# Shaping an antibody interface for an NHLP-related RiPP peptide

The target is an NHLP-related RiPP peptide from Xanthomonadales.

Target sequence: MPTNSNLEALFDKLANDDGFRSRLEANPAAALGELGIEVPAAMKNETVNLPSKEAVQAKRAQWLAQAHDAPHAMMIFFCLK

Starting antibody Fv, numbered sequentially along each chain: VH: QVQLVQSGAEVKKPGSSVKVSCKASGGSIELVPISWVRQAPGQGLEWMGWIILFNDNTNYAQKFQGRVIITADESSNTAYMELNSLKSEDTAVYYCAKLFVPVSEDVDPDSENNKDIWGQGTMVTVSS VL: DIVLTQTPLSLPVSLGDQASISCRSSQSVDPDDILNVLHWYLQKPGQSPKLLIYKASNRYSGVPDRFSGSGSGTDFTLKISRVEAEDLGVYFCSQLNNGKRITFGAGTKLELK

In silico complex, binder last:
């Protein structure tokens, strides 16, 4: 399950790293694995629906605080589409 | 504590549309699904659909596909449900709810994001 | 879509009785599948539904020990060991389907004889 530092890295990448965003959309399990975030086996073949970089930049602190309280819920919502 | 507060009761004519709002207070709901569930008088619960405010991802029950539109305004922490082409059988109480979705055995049910929270309900009456 | 069939639809009881409510799913629920989970709710008159049991057998926070859930595959049961007046109302099972959709059973009304 994601730690606080893993979640900070994720939001930083989502806000700023086009290459990571592309890798995450192509293979969520592999891209999250770069950050030490394991994806449950039931979710490995799910796609992701990413927020815009601008939305992440604007809301990073708010979303990080909410994700810290329930980090496993974030993984579901990234993987469901 | 997160609370879901819905807009007030509505009386509508057949063929019209209704849009019910659901505002979260005491916390943010952007990262969890917000569902809409209706209940006709004396009847059971019908799940209509959900939205994740974070990315506007929606899923609709097949029965309501094409008639329901669920939207959100992230800046006001508010979800909306619009039901079109109303009929008398759409008379019901409409709830918004943050339904608990446990993803592991170690999920803390007392965590704020894991709490099962229902709005107060909005009565929509469709009559000529 | 998944169909949840509850039996009985009405369950008259006396206070202190044991009560048992069944929910049958049209699709098997794998206990290791986090995307297909079954819950139980209670709705008292004039109130919104309240979560009682999650993932078939786990009591939600604040739910008394007299409530228990069990079952696997397609057959699930909610039991109340000694019915109290505050337990009266309509019980619904619900199932999350592939992490995307939710279904409710038709409900079981627990009422006094």
């Amino acid at each position: 399950m994601p730690t606080n530092s893993n979640l900070e890295a994720l939001f930083d990448k989502l806000a700023n790293d086009d290459g990571f965003r592309s890798r995450l959309e192509a293979n969520p399990a592999a891209a999250l694995g770069e950050l030490g975030i394991e994806v449950p086996a039931a979710m490995k073949n799910e796609t992701v629906n990413l927020p815009s970089k601008e939305a992440v930049q604007a809301k990073r602190a708010q979303w990080l605080a909410q994700a810290h309280d329930a980090p496993h819920a974030m993984m579901i919502f990234f993987c469901l589409k | 504590q997160v609370q879901l507060v819905q807009s007030g009761a509505e009386v509508k004519k057949p063929g019209s549309s209704v849009k019910v709002s659901c505002k979260a207070s005491g916390g943010s709901i952007e990262l969890v699904p917000i569902s809409w569930v209706r209940q006709a008088p004396g009847q059971g619960l019908e799940w209509m659909g959900w939205i994740i405010l974070f990315n506007d991802n929606t899923n609709y029950a097949q029965k309501f596909q094409g008639r329901v539109i669920i939207t959100a305004d992230e800046s006001s922490n508010t979800a909306y449900m619009e039901l079109n082409s109303l009929k008398s059988e759409d008379t019901a109480v409409y709830y918004c709810a943050k339904l608990f979705v446990p993803v592991s055995e170690d999920v803390d049910p007392d965590s704020e994001n894991n709490k099962d929270i229902w709005g107060q309900g909005t009565m929509v009456t469709v009559s000529s | 879509d998944i169909v949840l069939t509850q039996t009985p639809l009405s369950l008259p009881v006396s206070l202190g009785d044991q009560a048992s409510i069944s929910c049958r799913s049209s699709q098997s629920v794998d206990p290791d599948d986090i995307l297909n989970v079954l819950h139980w709710y209670l709705q008292k008159p004039g109130q919104s539904p309240k979560l009682l049991i999650y993932k078939a057998s786990n009591r939600y926070s604040g739910v008394p020990d007299r409530f228990s859930g069990s079952g696997s595959g397609t057959d699930f049961t909610l039991k109340i060991s000694r019915v109290e007046a505050e337990d009266l109302g309509v019980y619904f099972c619900s199932q999350l389907n592939n992490g995307k959709r939710i279904t409710f059973g038709a409900g079981t009304k627990l009422e006094l004889k």

All structures and outcomes here are computed predictions, with nothing measured in a lab.

## The heavy-chain loops and CDR-L3

Problem 1. What does heavy-chain F54Y+S111H do to the starting design?

Solution. The variant is less likely to bind, by the model. Originally, Phe54 in CDR-H2 rests against target Pro51, Trp63 and Phe78, while Ser111 in CDR-H3 hydrogen-bonds to the backbone of target Asp69. An added hydroxyl may suit that nonpolar patch poorly, but the variant cannot be placed reliably. The start remains the incumbent.

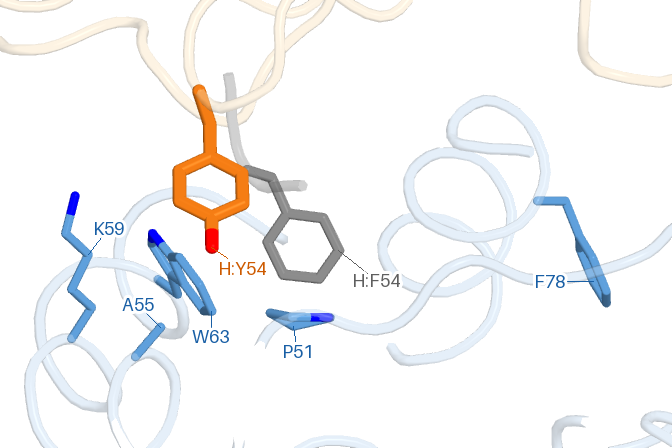
Heavy-chain F54Y, with the old side chain gray, the new one orange and target residues, including Pro51, Trp63 and Phe78, blue. The close-ups each come from a single predicted structure, whose polar contacts are dashed; only those that persist from model to model count as bonds in the text.

Problem 2. How does heavy-chain P102F + light-chain G99D fare?

Solution. Predicted binding is about unchanged, so neither substitution is kept. Unlike proline, heavy-chain Phe102 reaches target Met74 and Phe78, while light-chain Asp99 finds no steady partner. The pose shifts and heavy-chain Trp50 and Val103 leave target Leu80 and His72, so gains and losses may cancel.

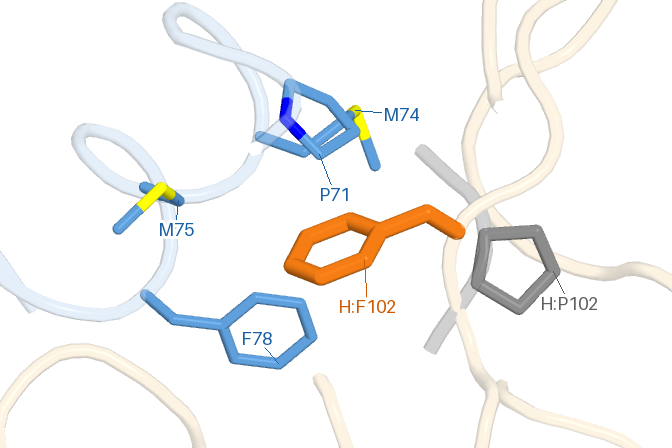
Heavy-chain P102F beside target Met74, Met75 and Phe78.

Problem 3. What follows from heavy-chain L31F+F54M?

Solution. The pair is computed to be unfavorable, with an uncertain pose. Leu31 in CDR-H1 normally lies against target Trp63, Gln66, Ala67 and Met74, sharing Trp63 with heavy-chain Phe54. Both replacements are hydrophobic, which suggests that shape matters too.

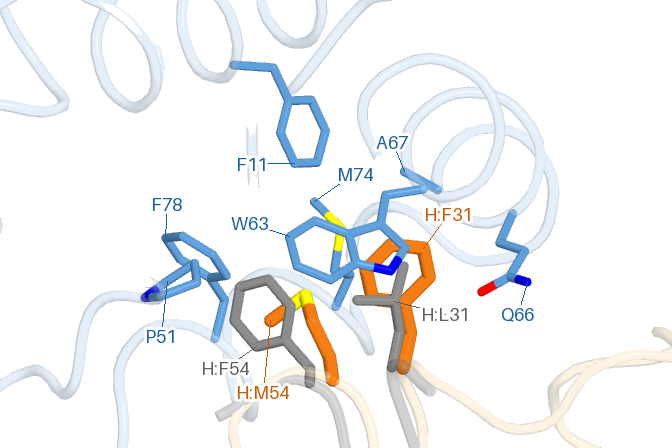
Heavy-chain L31F+F54M near target Trp63, Met74 and Phe78.

Problem 4. What about heavy-chain V107S + light-chain K100Y, in the two CDR3 loops?

Solution. Binding becomes less likely, by the model, and no dependable pose emerges. In the incumbent, heavy-chain Val107 has no steady contact and light-chain Lys100 only grazes target Glu46 and Lys81. The contacts do not explain this result.

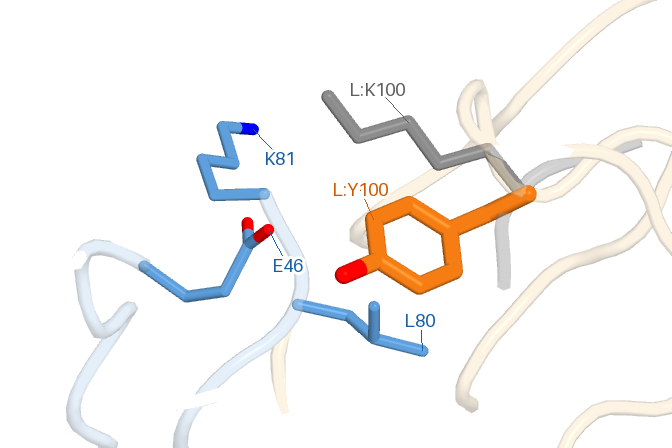
Light-chain K100Y, laid onto the incumbent's pose, near target Glu46 and Lys81.

Problem 5. How does heavy-chain F54Y+S111N + light-chain K100N compare?

Solution. It is computed to be unfavorable, and its placement is unresolved. Tyrosine again replaces the ring facing target Pro51, Trp63 and Phe78. That casts suspicion on the hydroxyl, although both trials also replace heavy-chain Ser111.

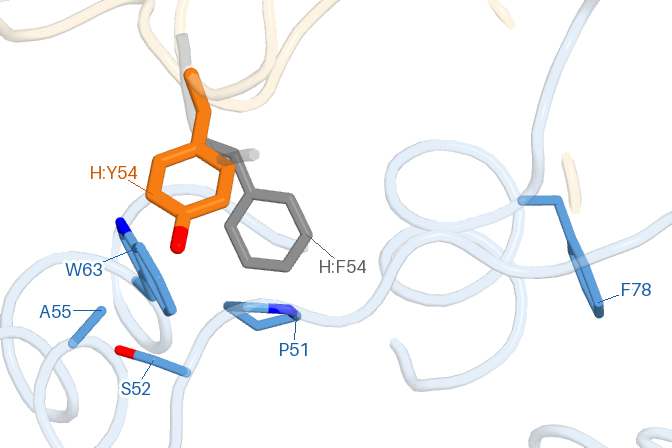
Heavy-chain F54Y near target Pro51, Trp63 and Phe78.

Problem 6. What is the effect of heavy-chain L31V + light-chain G99S?

Solution. The model rates binding less likely and settles on no clear pose. The shorter valine may fall short of target Trp63 and Met74. Light-chain Gly99 only brushes target Leu80, but its replacement could also contribute.

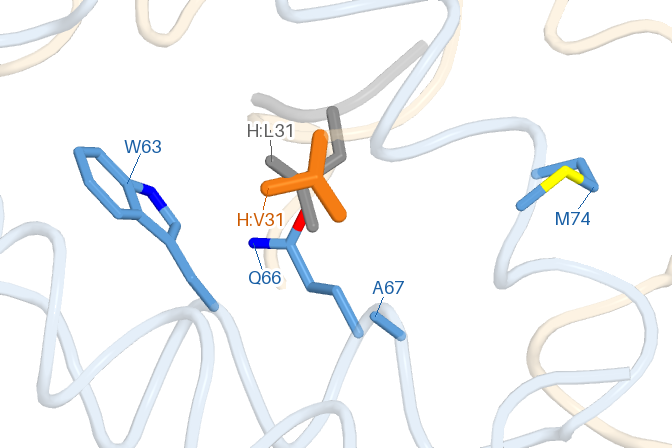
Heavy-chain L31V beside target Trp63, Gln66 and Met74.

## CDR-H3 and the periphery

Problem 7. What happens with heavy-chain D56L+S104D + light-chain V37S?

Solution. This design is more likely to bind, by the model, and becomes the incumbent. In CDR-H3, Ser104 scarcely reaches target Met1, whereas Asp104 lies against target His72, a plausible partner for a carboxylate. Heavy-chain Trp50 leaves target Leu80 and, along with heavy-chain Val101 and Val103, meets target Phe77. The other two substituted positions have no steady contact before or after, though no substitution can be credited alone.

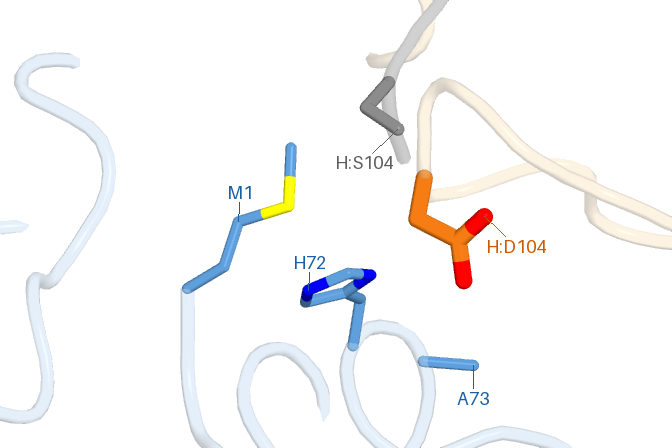
Heavy-chain S104D with target Met1, His72 and Ala73.

## The surface around target Trp63 and Phe77

Problem 8. How does the new incumbent respond to heavy-chain L31W+E105V?

Solution. The pair is computed to be strongly unfavorable, leaving no trustworthy pose. Glu105 in CDR-H3 has no steady contact to lose, while heavy-chain Leu31 fits against target Trp63, Gln66 and Ala67. Tryptophan may be too bulky there.

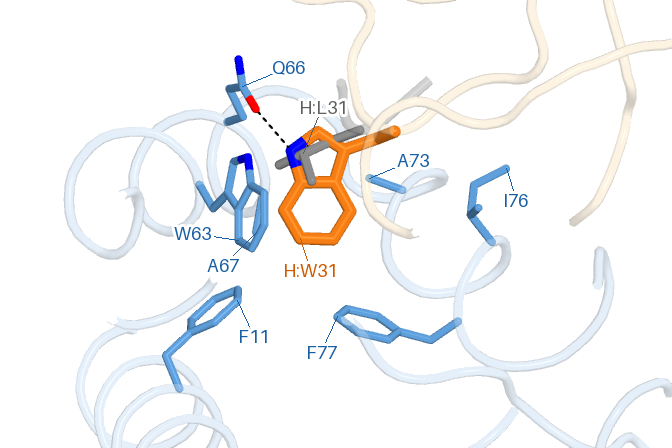
Heavy-chain L31W near target Trp63, Gln66 and Ala67.

Problem 9. What does heavy-chain S28N+W50I + light-chain G99F bring?

Solution. Binding is far less likely, by the model, and the new contacts are uncertain. In the incumbent, heavy-chain Ser28 bonds through its backbone to target Gln66, and heavy-chain Trp50 covers part of target Phe77. Removing that indole, or crowding the same area from light-chain position 99, could be responsible.

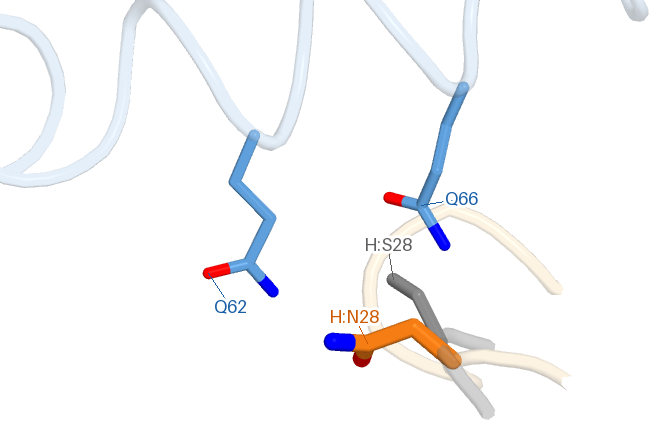
Heavy-chain S28N beside target Gln62 and Gln66.

Problem 10. Where does heavy-chain L31D+N55D+N57P lead?

Solution. It is computed to be very unfavorable, with no reliable placement. The incumbent's Asn55 hydrogen-bonds with target Asn49, and its Asn57 with the backbone of target Phe77 and Leu80. Proline cannot donate such bonds, and aspartate at 31 would put a charge against a largely nonpolar surface.

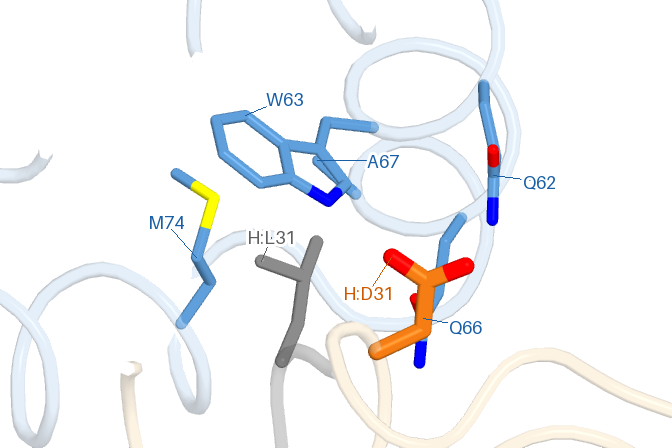
Heavy-chain L31D, laid onto the incumbent's pose, near target Trp63, Ala67 and Met74.

Problem 11. How do two CDR-H2 tyrosines, heavy-chain F54Y+N57Y, fare?

Solution. By the model, the variant is much less likely to bind, and its pose is doubtful. Heavy-chain Phe54 sits among target Phe11, Pro51, Trp63 and Phe78, where a hydroxyl may be costly to bury. Losing the bonds from heavy-chain Asn57 could add to the cost.

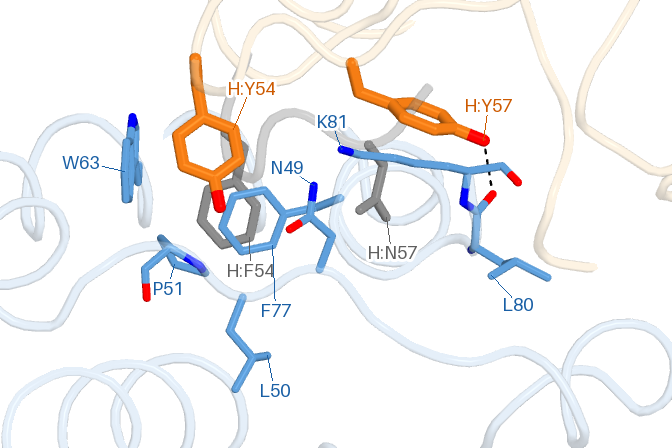
Heavy-chain F54Y+N57Y near target Pro51, Trp63, Phe77 and Leu80.

Problem 12. What comes of heavy-chain F54W + light-chain L35F?

Solution. The computed effect is strongly unfavorable, without a credible pose. Both substitutions enlarge hydrophobic residues already in contact: heavy-chain Phe54 in the target's aromatic cluster, and light-chain Leu35 against target Met43 and Ile76. Either site may lack room.

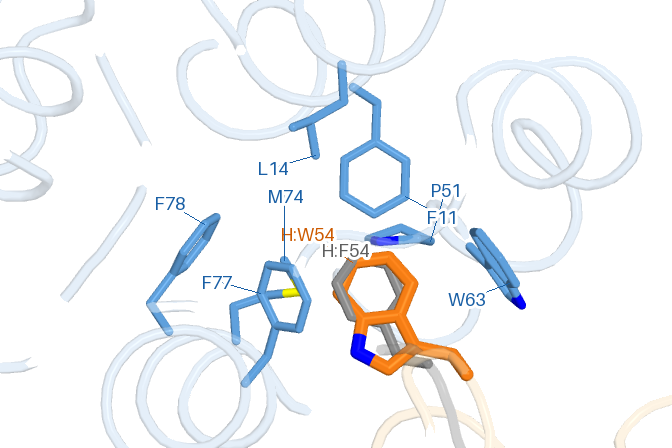
Heavy-chain F54W among target Phe11, Pro51, Trp63 and Phe78.

Problem 13. What does heavy-chain W50M+N57V do?

Solution. It makes binding less likely, by the model. Heavy-chain Met50 loses tryptophan's contact with target Phe77. Heavy-chain Val57 touches target Lys81 but cannot reproduce asparagine's bonds to the target backbone. The new contact appears a poor exchange for those lost.

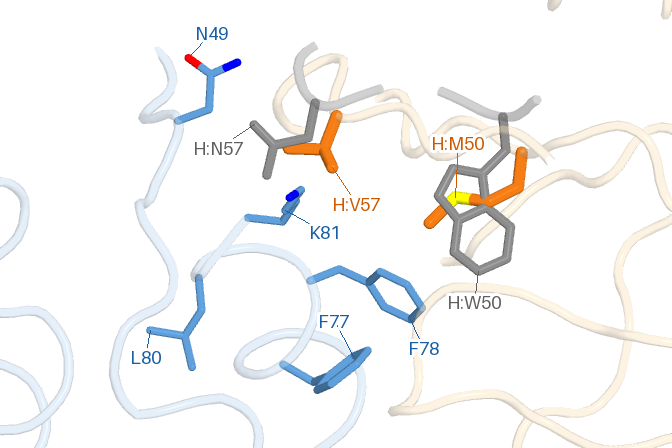
Heavy-chain W50M+N57V near target Phe77, Leu80 and Lys81.

## Target Lys59, Phe78 and the Asn49 loop

Problem 14. How does heavy-chain E30P+N113S compare?

Solution. The pair is computed to be roughly neutral and is not kept. In CDR-H1, Pro30 gives up glutamate's salt bridge to target Lys59 and hydrogen bonds to target Gln62 and Trp63. In CDR-H3, Ser113 bonds to the target backbone at Asp69 instead of Gln66 and touches Ala70. Either this compensates or the salt bridge is dispensable.

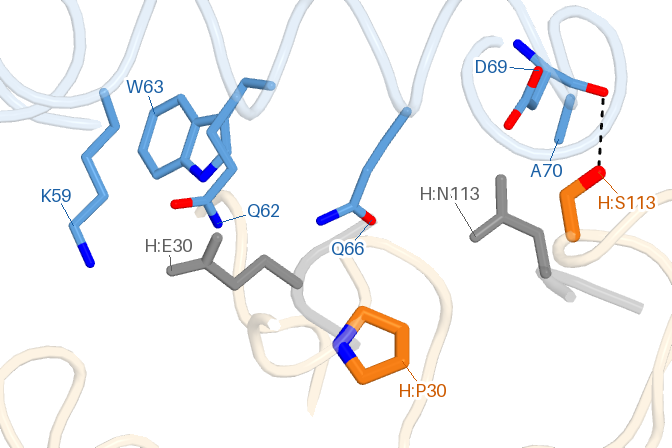
Heavy-chain E30P+N113S with target Lys59, Gln66 and Asp69.

Problem 15. What results from heavy-chain E30D+I52F?

Solution. The design is far more likely to bind, by the model, and becomes the incumbent. In CDR-H2, Ile52 contacts only target Phe77, whereas Phe52 spans target Phe77 and Phe78. The shorter heavy-chain Asp30 keeps its links to target Lys59 and Trp63 but drops Gln62. Broader aromatic packing is the likelier cause, though neither substitution is tested alone.

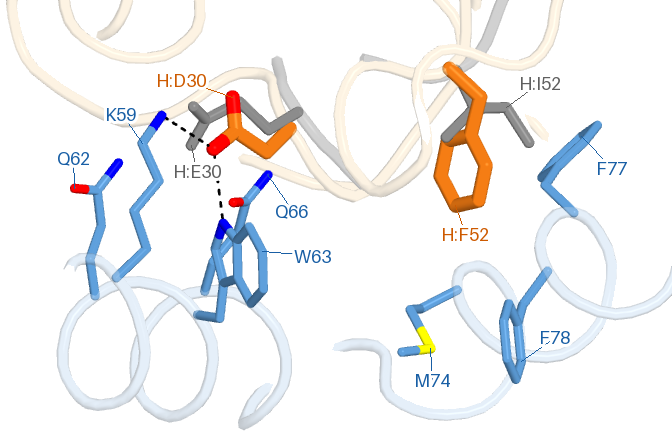
Heavy-chain E30D+I52F with target Lys59, Trp63, Phe77 and Phe78.

Problem 16. What about heavy-chain I29W+N55F?

Solution. This pair is computed to be strongly unfavorable. Heavy-chain Trp29 finds no steady partner, where isoleucine grazes target Gln66. Heavy-chain Phe55 trades a hydrogen bond to the backbone of target Asn49 for contact with target Leu50, Pro51 and Cys79. The pose shifts and heavy-chain Pro33 and Trp50 lose target Phe77, suggesting that the added bulk disturbs the core.

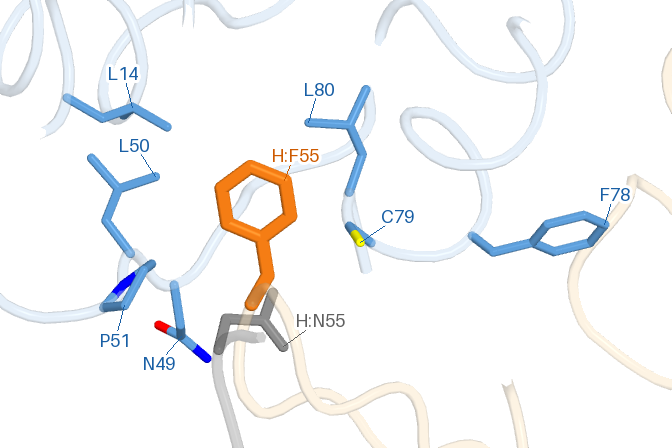
Heavy-chain N55F beside target Asn49, Leu50, Pro51 and Cys79.

Problem 17. How does heavy-chain F52I+N55S + light-chain L35Y fare?

Solution. The model finds binding less likely, so the incumbent stays. Heavy-chain Ile52 only skims target Phe78, heavy-chain Ser55 lacks the bond to target Asn49, and light-chain Tyr35 meets target Pro40 and Ala42 instead of Met43. This fits a role for heavy-chain Phe52 without isolating it.

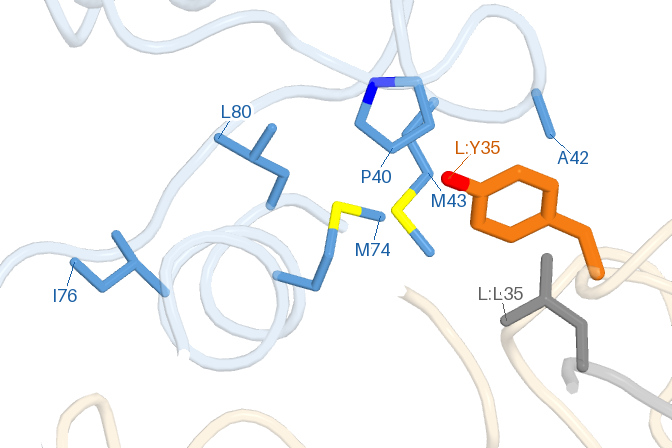
Light-chain L35Y near target Pro40, Ala42 and Met43.

## The whole interface

The best design comes from trial 15 and carries heavy-chain E30D+I52F+D56L+S104D + light-chain V37S. By the model, it is far more likely to bind than the start, with moderate confidence in its interface.

Final sequence: VH: QVQLVQSGAEVKKPGSSVKVSCKASGGSIDLVPISWVRQAPGQGLEWMGWIFLFNLNTNYAQKFQGRVIITADESSNTAYMELNSLKSEDTAVYYCAKLFVPVDEDVDPDSENNKDIWGQGTMVTVSS VL: DIVLTQTPLSLPVSLGDQASISCRSSQSVDPDDILNSLHWYLQKPGQSPKLLIYKASNRYSGVPDRFSGSGSGTDFTLKISRVEAEDLGVYFCSQLNNGKRITFGAGTKLELK

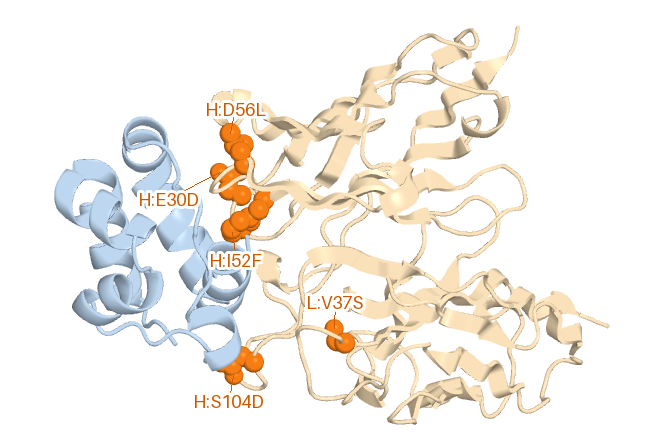
The final complex, with the target pale blue, the binder pale orange and side chains that differ from the start as orange spheres.

The predictions favor a heavy-chain aromatic core: Trp50 and Phe52 against target Phe77, and Phe52 and Phe54 against target Phe78. Beside it, they favor a medium-sized hydrophobe, heavy-chain Leu31, against target Trp63. The preferred rim is polar, with heavy-chain Asn55 and Asn57 bonding to the target backbone, and heavy-chain Asp30 and Asp104 facing target Lys59 and His72. Light-chain Ile34 and Leu35 add nonpolar contact with target Ile76 and Met43.

Because substitutions always come in groups, single-position lessons are inferences. The predictions argue against resizing or charging heavy-chain Leu31, replacing heavy-chain Phe54 even with another aromatic, removing the ring of heavy-chain Trp50, or trading the two asparagines' hydrogen bonds for bulk.